# Mutating a nanobody against S-adenosylmethionine decarboxylase proenzyme

The target is S-adenosylmethionine decarboxylase proenzyme from the Microgenomates group.

Target sequence: MTSTLIINQFAALIKLDKNFPENLSRLKEKGDAIIEKLGLTVVGQNHFEFTPQGITLAYILSQSHLVLHTWPELNVLHVDLMTCVPLEKDKVEGILRQVFVEEKIVEFNFKEV

Starting nanobody, numbered sequentially rather than by an antibody scheme: QVQLVESGGGLVRTGGSLRLSCAASGSVDSSNSYKWYRQAPGLQREWIATITSEGETFYASSVEGRFTGSRENEETVYLYLNNLEPEDTAVYYCEVYLRRTREDYWGQGTQVTVSS

Structure prediction before any mutation:
């Protein structure tokens, strides 16, 4: 084996200017796009819609997960990604910026954990 | 532990082109990635381009189609600025992310001024 098993974890807190994905359908479009651009495979998903607002959307991926949390009242969403696929921090950042280009990111706090 | 030096800035007419360079010294290797930012006076620093360790590029919508980033090697990246507009006037900064330490380092910047 020429490589070590790598577990990558990333967290993003993103504030958007417009077109916040307030409902499940819109949020799922974003999650699906992130997964597609990363080349990952969904094996399950679930969600919870809070009252009066806010959603947790969780994707189970092949040996990975992606979770999105929203606070529409603040125009903020959180992205939590863990994967065993080698992914570079700045590539993940680039993909997130592409996915939310129409919503216009105004604040972006992103870390590799 | 890492120093970055940007160069290639200058005064250019609208529609003109420049090539910016970012040269890194110190503890960089093939796993590191680079970003370009710019900051006009009185404005927030704006991300404009990313060049991953494998050479994949991402661009802000404000510069996509006009700017091209490239990676020559572990220590050197470029930003090609084409079809420049007065709104592109800014100090341009290079940043490197060191995967091993999870640290970012910044250069001092290079001034680009676009005249009408």
């Amino acid at each position: 084996m020429t490589s070590t098993l790598i577990i990558n974890q990333f967290a993003a807190l993103i504030k958007l200017d417009k077109n916040f994905p307030e409902n499940l359908s819109r949020l799922k479009e974003k999650g699906d796009a992130i997964i597609e651009k990363l080349g990952l495979t969904v094996v399950g998903q679930n969600h919870f819609e809070f009252t009066p607002q806010g959603i947790t959307l969780a994707y189970i991926l092949s040996q990975s997960h992606l979770v999105l949390h929203t606070w529409p009242e603040l125009n903020v969403l959180h992205v939590d990604l863990m994967t065993c696929v080698p992914l570079e921090k700045d590539k993940v950042e680039g993909i997130l910026r592409q996915v939310f280009v129409e919503e216009k990111i105004v604040e972006f706090n992103f870390k590799e954990v | 532990q890492v120093q970055l030096v940007e160069s290639g800035g200058g005064l250019v007419r609208t529609g003109g082109s420049l090539r910016l360079s970012c040269a890194a010294s110190g503890s960089v290797d093939s796993s590191n990635s680079y970003k370009w930012y710019r900051q006009a006076p009185g404005l927030q620093r704006e991300w404009i381009a990313t060049i991953t360790s494998e050479g994949e590029t991402f661009y802000a919508s404000s510069v996509e189609g006009r700017f091209t980033g490239s990676r020559e090697n572990e220590e050197t990246v470029y930003l090609y600025l084409n079809n420049l507009e007065p709104e592109d006037t800014a100090v341009y900064y290079c940043e490197v992310y060191l995967r091993r330490t999870r640290e970012d380092y910044w250069g001092q910047g290079t001034q680009v001024t676009v005249s009408s």

Every structure and binding outcome here is computed, and none is measured.

## Y97→Q + R99→F

In the binder's CDR3, Y97 rests against target K89 and hydrogen-bonds to E112, while R99 hydrogen-bonds to target N8 and salt-bridges E112. Is Y97→Q + R99→F expected to enhance or reduce affinity?

Prediction: Expected to reduce it greatly, so the starting design remains the incumbent. Q97 keeps only the K89 contact, and F99 grazes target L87 and E88. Lost polar contacts may be responsible, though neither mutation is tested alone.

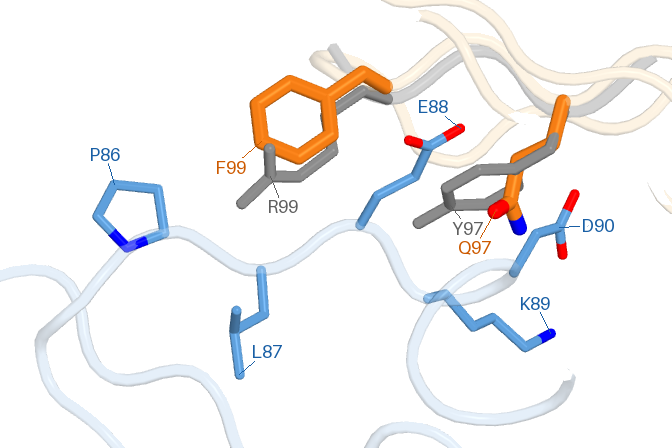
Y97→Q + R99→F near target L87, E88 and K89, with the old binder overlaid on the new pose (old side chains gray, new orange, target blue). Only one of the repeated predictions is pictured each time, with dashes for its possible hydrogen bonds; the description keeps to bonds found in a majority of the models.

## S33→K + E54→K

S33 in CDR1 hydrogen-bonds to target E88 and D90, and E54 in CDR2 grazes E88. Is S33→K + E54→K a good or bad idea for binding?

Prediction: Bad idea; modelled binding drops sharply. No reliable pose emerges. Lysines look complementary to these acids, but position 33 may lack room for one.

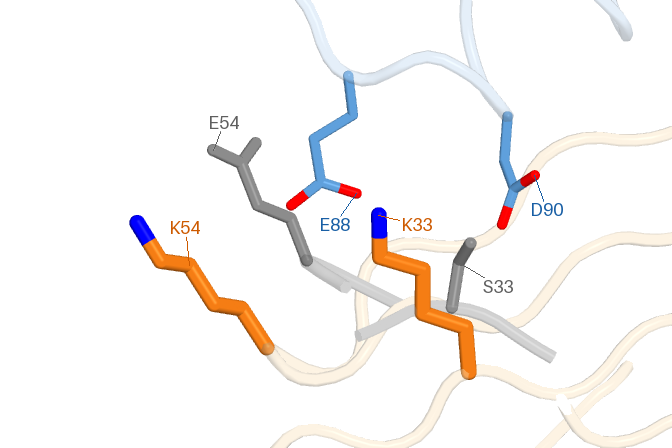
S33→K + E54→K beside target E88 and D90.

## S53→P

S53 in CDR2 hydrogen-bonds to target E88 through both backbone and side chain. Does the S53→P candidate lose affinity?

Prediction: Yes, a large loss is expected. P53 makes no lasting contact, and binder K35 loses its salt bridge to target D90. Proline has neither a backbone NH nor a hydroxyl to offer E88, which probably explains the loss.

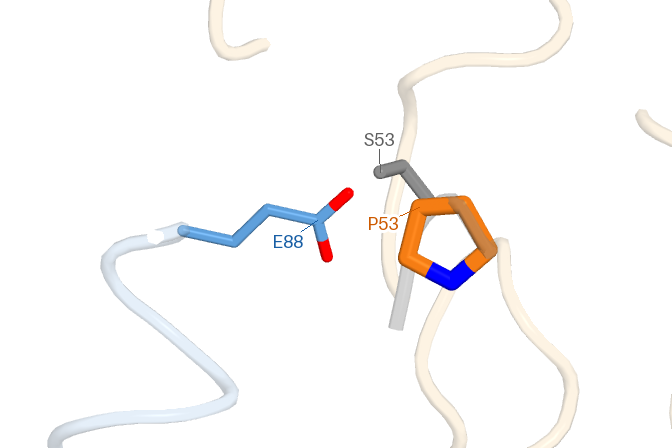
S53→P beside target E88.

## S31→V + E56→W

S31 in CDR1 brushes target E88, and E56 in CDR2 salt-bridges target K91. Is S31→V + E56→W harmful or helpful to the complex?

Prediction: Very harmful in the model. V31 has no stable contact, and W56 lies against K91 without pairing its charge. The missing salt bridge is a plausible cause, although other contacts shift too.

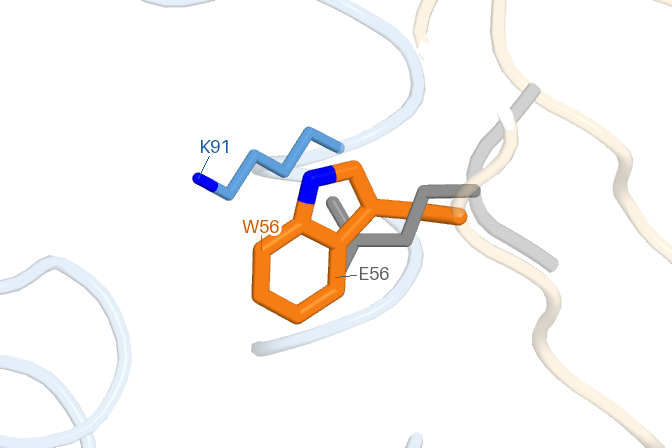
E56→W beside target K91.

## T57→A + R102→K

T57 in CDR2 has no consistent partner, while R102 in CDR3 hydrogen-bonds to the backbone of target V113. After T57→A + R102→K, does the nanobody bind more or less avidly?

Prediction: Much less avidly, as computed. K102 keeps that bond and leans on target E112, while binder E56 loses its packing against target K91. These modest changes do not explain the drop.

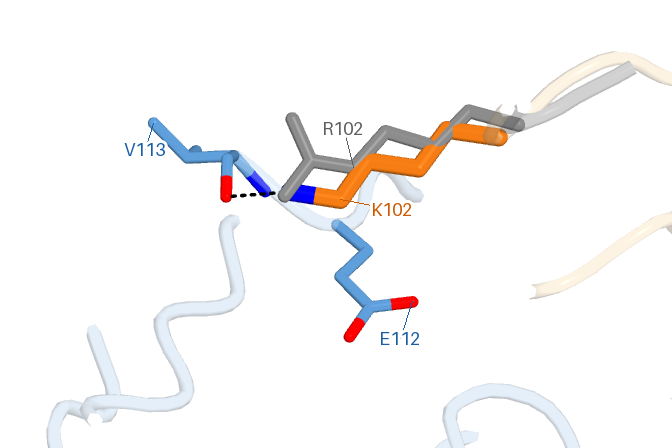
R102→K beside target E112 and V113.

## S33→K + F58→L

Binder S33 bonds to target E88 and D90, and F58 in CDR2 covers the target helix at K91, G94, I95 and Q98. Should S33→K + F58→L enhance or reduce affinity?

Prediction: A steep reduction is expected. The binder cannot be placed with confidence. Both candidates carrying K33 behave this way, which casts suspicion on the lysine without clearing L58.

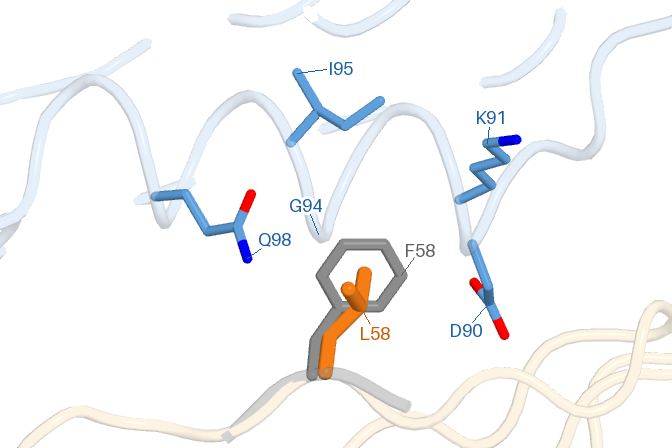
F58→L overlaid on the earlier pose, near target K91, G94, I95 and Q98.

## T50→R + Y97→A

T50 in CDR2 sits against target D90, and binder Y97 engages target K89 and E112. Is T50→R + Y97→A a good or bad idea?

Prediction: Bad idea; computed binding falls a long way. The pose becomes uncertain. Arginine may crowd D90, and alanine lacks the tyrosine's ring and hydroxyl, so either could contribute.

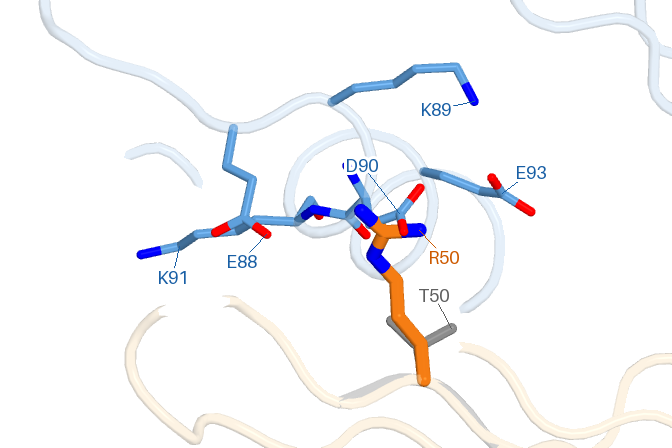
T50→R overlaid on the earlier pose, near target D90, K91 and E93.

## S31→G + Y97→T

Binder S31 skims target E88, while binder Y97 reaches target K89 and E112. Does S31→G + Y97→T cost affinity?

Prediction: Yes, predicted affinity falls. G31 still skims E88, but T97 only brushes target D90. Threonine is probably too short to do the tyrosine's job, though glycine could also loosen CDR1.

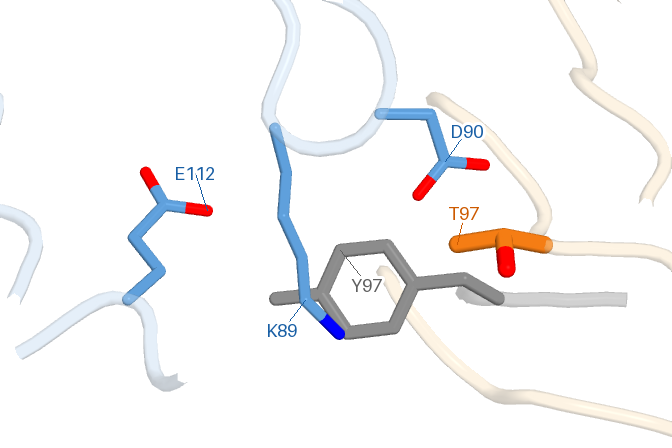
Y97→T near target K89, D90 and E112.

## F58→W

The ring of binder F58 lies over target G94 and its helical neighbours. Does F58→W harm or help the complex?

Prediction: It harms the modelled complex severely. No dependable pose remains. Glycine leaves a shallow hollow on a helix, which may fit a phenyl ring but not the larger indole.

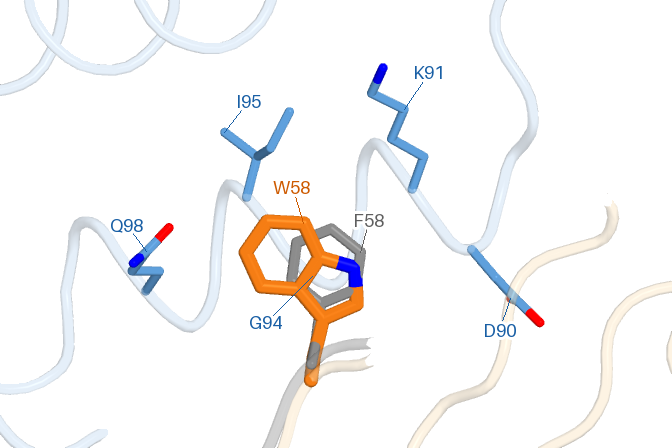
F58→W near target K91, G94, I95 and Q98.

## R99→Q

Binder R99 hydrogen-bonds to target N8 and pairs with the charge of E112. After R99→Q, is binding more or less avid?

Prediction: More avid in the model, and this candidate becomes the incumbent. Q99 hydrogen-bonds to the backbone of target K89 instead. That bond, made by a shorter neutral side chain, may compensate for the lost salt bridge.

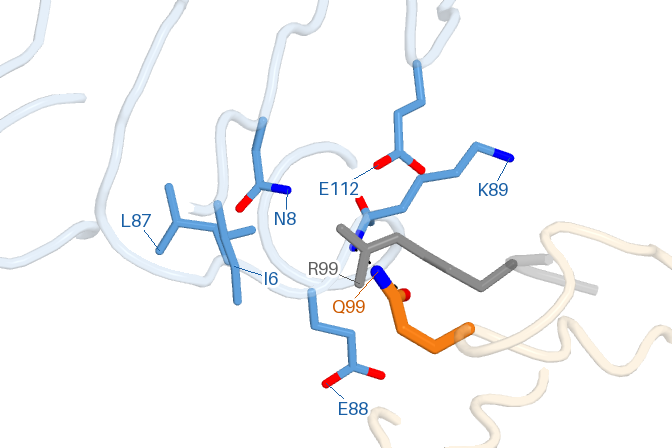
R99→Q near target N8, K89 and E112.

## T50→A + Q99→R

In the new incumbent, T50 only grazes target D90, and Q99 bonds to the backbone of target K89. Is T50→A + Q99→R expected to raise or lower affinity?

Prediction: Expected to raise it, and both mutations carry forward. R99 regains target N8 and E112 and adds a bond to the L87 backbone, while binder D104 salt-bridges K89. This candidate differs from the start only by T50→A, so alanine earns the gain over that design. A50 hardly touches D90; perhaps its smaller size lets neighbours settle.

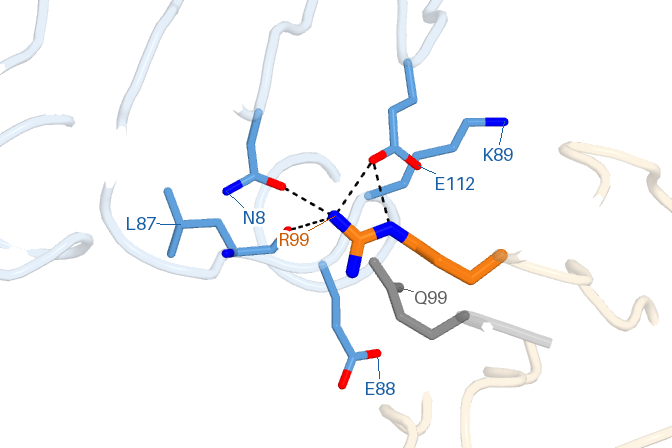
Q99→R near target N8, L87, K89 and E112.

## S53→G + F58→Q

Binder S53 holds target E88, and binder F58 spans the target helix. Is S53→G + F58→Q a good or bad idea for binding?

Prediction: Bad idea; predicted binding drops steeply. G53 keeps only its backbone bond to E88, and Q58 meets target K91 and G94 but misses I95 and Q98. Both the hydroxyl and the ring may be missed.

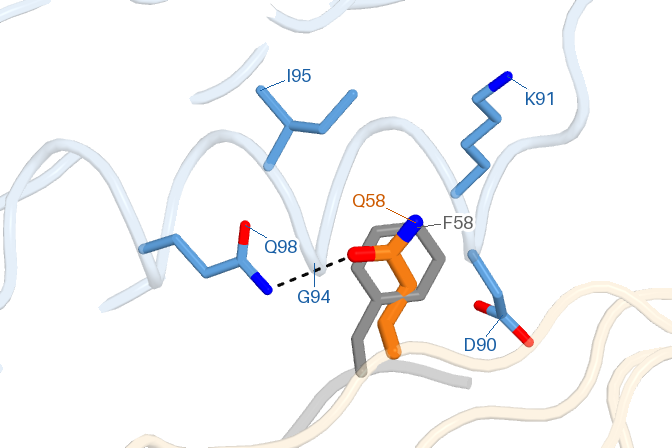
F58→Q near target K91, G94, I95 and Q98.

## Y34→F + R102→S

Y34 in CDR1 scarcely meets target D90. Binder R102 now bonds to the backbones of target E112 and V113 and salt-bridges E112. Does Y34→F + R102→S lose affinity?

Prediction: Yes, a loss is expected. F34 remains marginal, and S102 has no lasting contact. Serine's inability to reach the target's C-terminal end is the likelier cause.

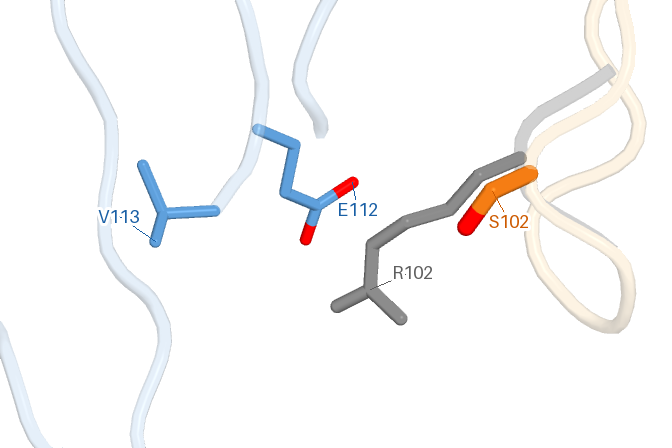
R102→S near target E112 and V113.

## S33→T + S53→R

Binder S33 and S53 hydrogen-bond to target D90 and E88, respectively. Is S33→T + S53→R harmful or helpful?

Prediction: Computed to be very harmful. There is no trustworthy pose to inspect, but added bulk at either serine may disrupt a close fit against the acids.

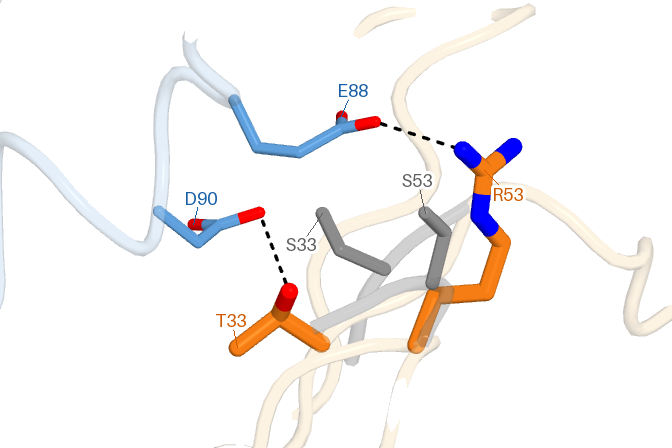
S33→T + S53→R beside target E88 and D90.

## S53→T + F58→V

Binder S53 bonds to target E88, while binder F58 contacts target K91, G94, I95 and Q98. After S53→T + F58→V, does the nanobody bind more or less avidly?

Prediction: Less avidly, the model suggests. T53 preserves the serine's bonds, whereas V58 reaches only G94 and Q98. Thinner coverage of the helix seems the more probable cause.

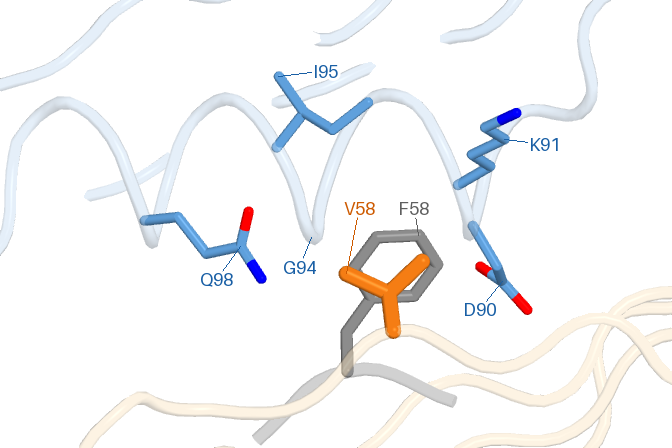
F58→V near target K91, G94, I95 and Q98.

## S33→D

Binder S33 nestles against target D90 and hydrogen-bonds to it. Should S33→D enhance or reduce affinity?

Prediction: Expected to reduce it. D33 bonds to the D90 backbone but brings negative charge close to target E88 and D90, and binder S53 loses its backbone bond to E88. Repulsion probably outweighs the new contact.

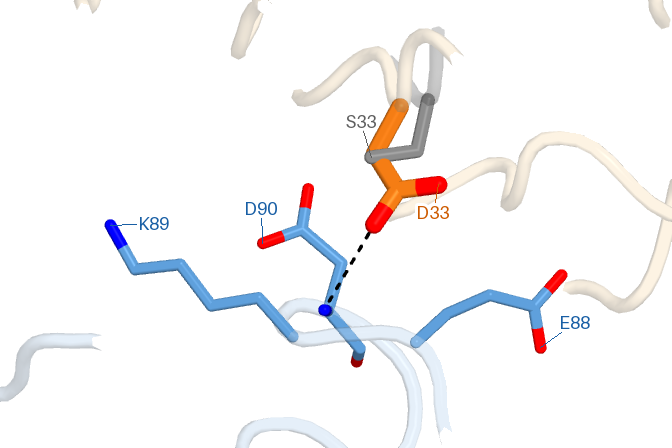
S33→D near target E88, K89 and D90.

## K35→R

K35 in CDR1 salt-bridges target D90 and E93, close to the like charge of K89. Is K35→R a good or bad idea?

Prediction: Neither, really; modelled binding holds steady, and the incumbent keeps K35. R35 pairs with D90 but not E93, and binder D104 loses its bridge to K89. A positive charge beside D90 may be what matters most.

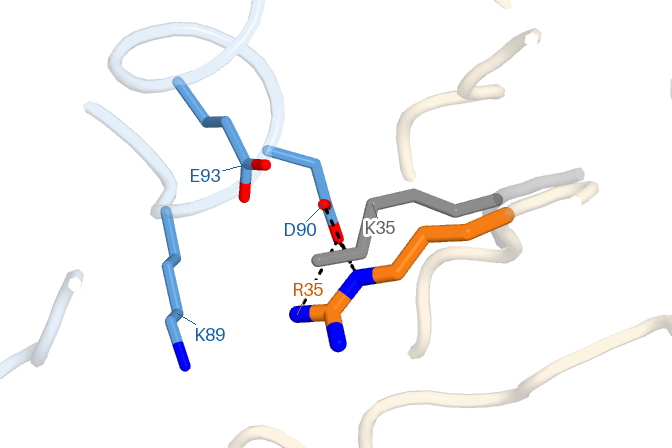
K35→R near target K89, D90 and E93.

## Y34→R + E95→L

Binder Y34 grazes target D90, and E95 in CDR3 has no regular target contact. Does the Y34→R + E95→L candidate lose affinity?

Prediction: No, it gains predicted affinity and becomes the incumbent. R34 still only grazes D90, L95 finds no partner, and binder D104 trades its bridge to target K89 for a position near D90. These contacts do not explain the gain, though a more positive binder might suit this acidic patch.

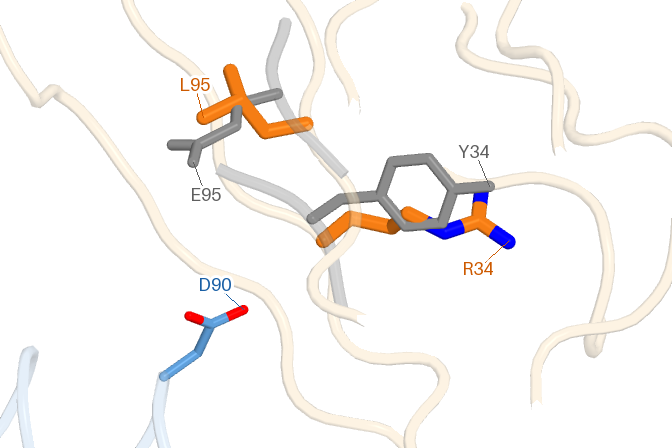
Y34→R + E95→L with target D90.

## S33→A + T52→I

Binder S33 hydrogen-bonds to target D90, and T52 in CDR2 rests on target K91. Is S33→A + T52→I harmful or helpful to the complex?

Prediction: Harmful in the model, so neither mutation is kept. I52 touches D90 and K91, while A33 touches D90 without bonding to it. Nonpolar packing probably serves a carboxylate less well than a hydroxyl does.

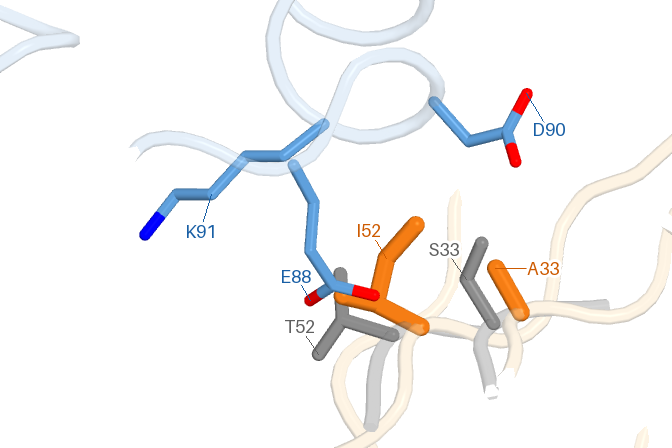
S33→A + T52→I near target E88, D90 and K91.

## What does this target want from a binder?

The best design carries Y34→R + T50→A + E95→L and is predicted to bind far better than the start, with a confidently modelled interface.

Final sequence: QVQLVESGGGLVRTGGSLRLSCAASGSVDSSNSRKWYRQAPGLQREWIAAITSEGETFYASSVEGRFTGSRENEETVYLYLNNLEPEDTAVYYCLVYLRRTREDYWGQGTQVTVSS

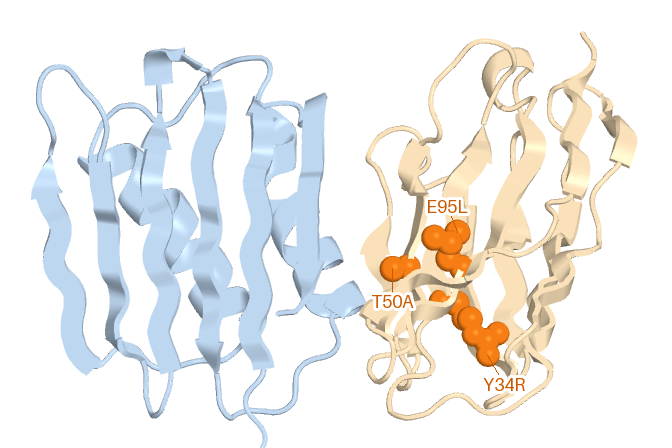
The final complex, with the target pale blue, the binder pale orange and side chains that differ from the start as orange spheres.

The predictions favor small hydroxyl side chains at binder positions 33 and 53, facing target D90 and E88, with a free backbone NH at 53. They favor lysine or arginine at 35 beside target D90, and phenylalanine at 58 over target G94. Paired mutations suggest, less firmly, keeping glutamate at 56 for target K91, tyrosine at 97 for target K89 and E112, and arginine at 102 for target E112 and V113. Position 99 accepts arginine or glutamine, each with its own hydrogen bonds.

The retained gains lie at the margins of these contacts: alanine at 50, and arginine at 34 together with leucine at 95. The predictions disfavor aspartate at 33, proline at 53 and tryptophan at 58, and probably also bulk at 33 or shorter side chains at 58, 97 and 102.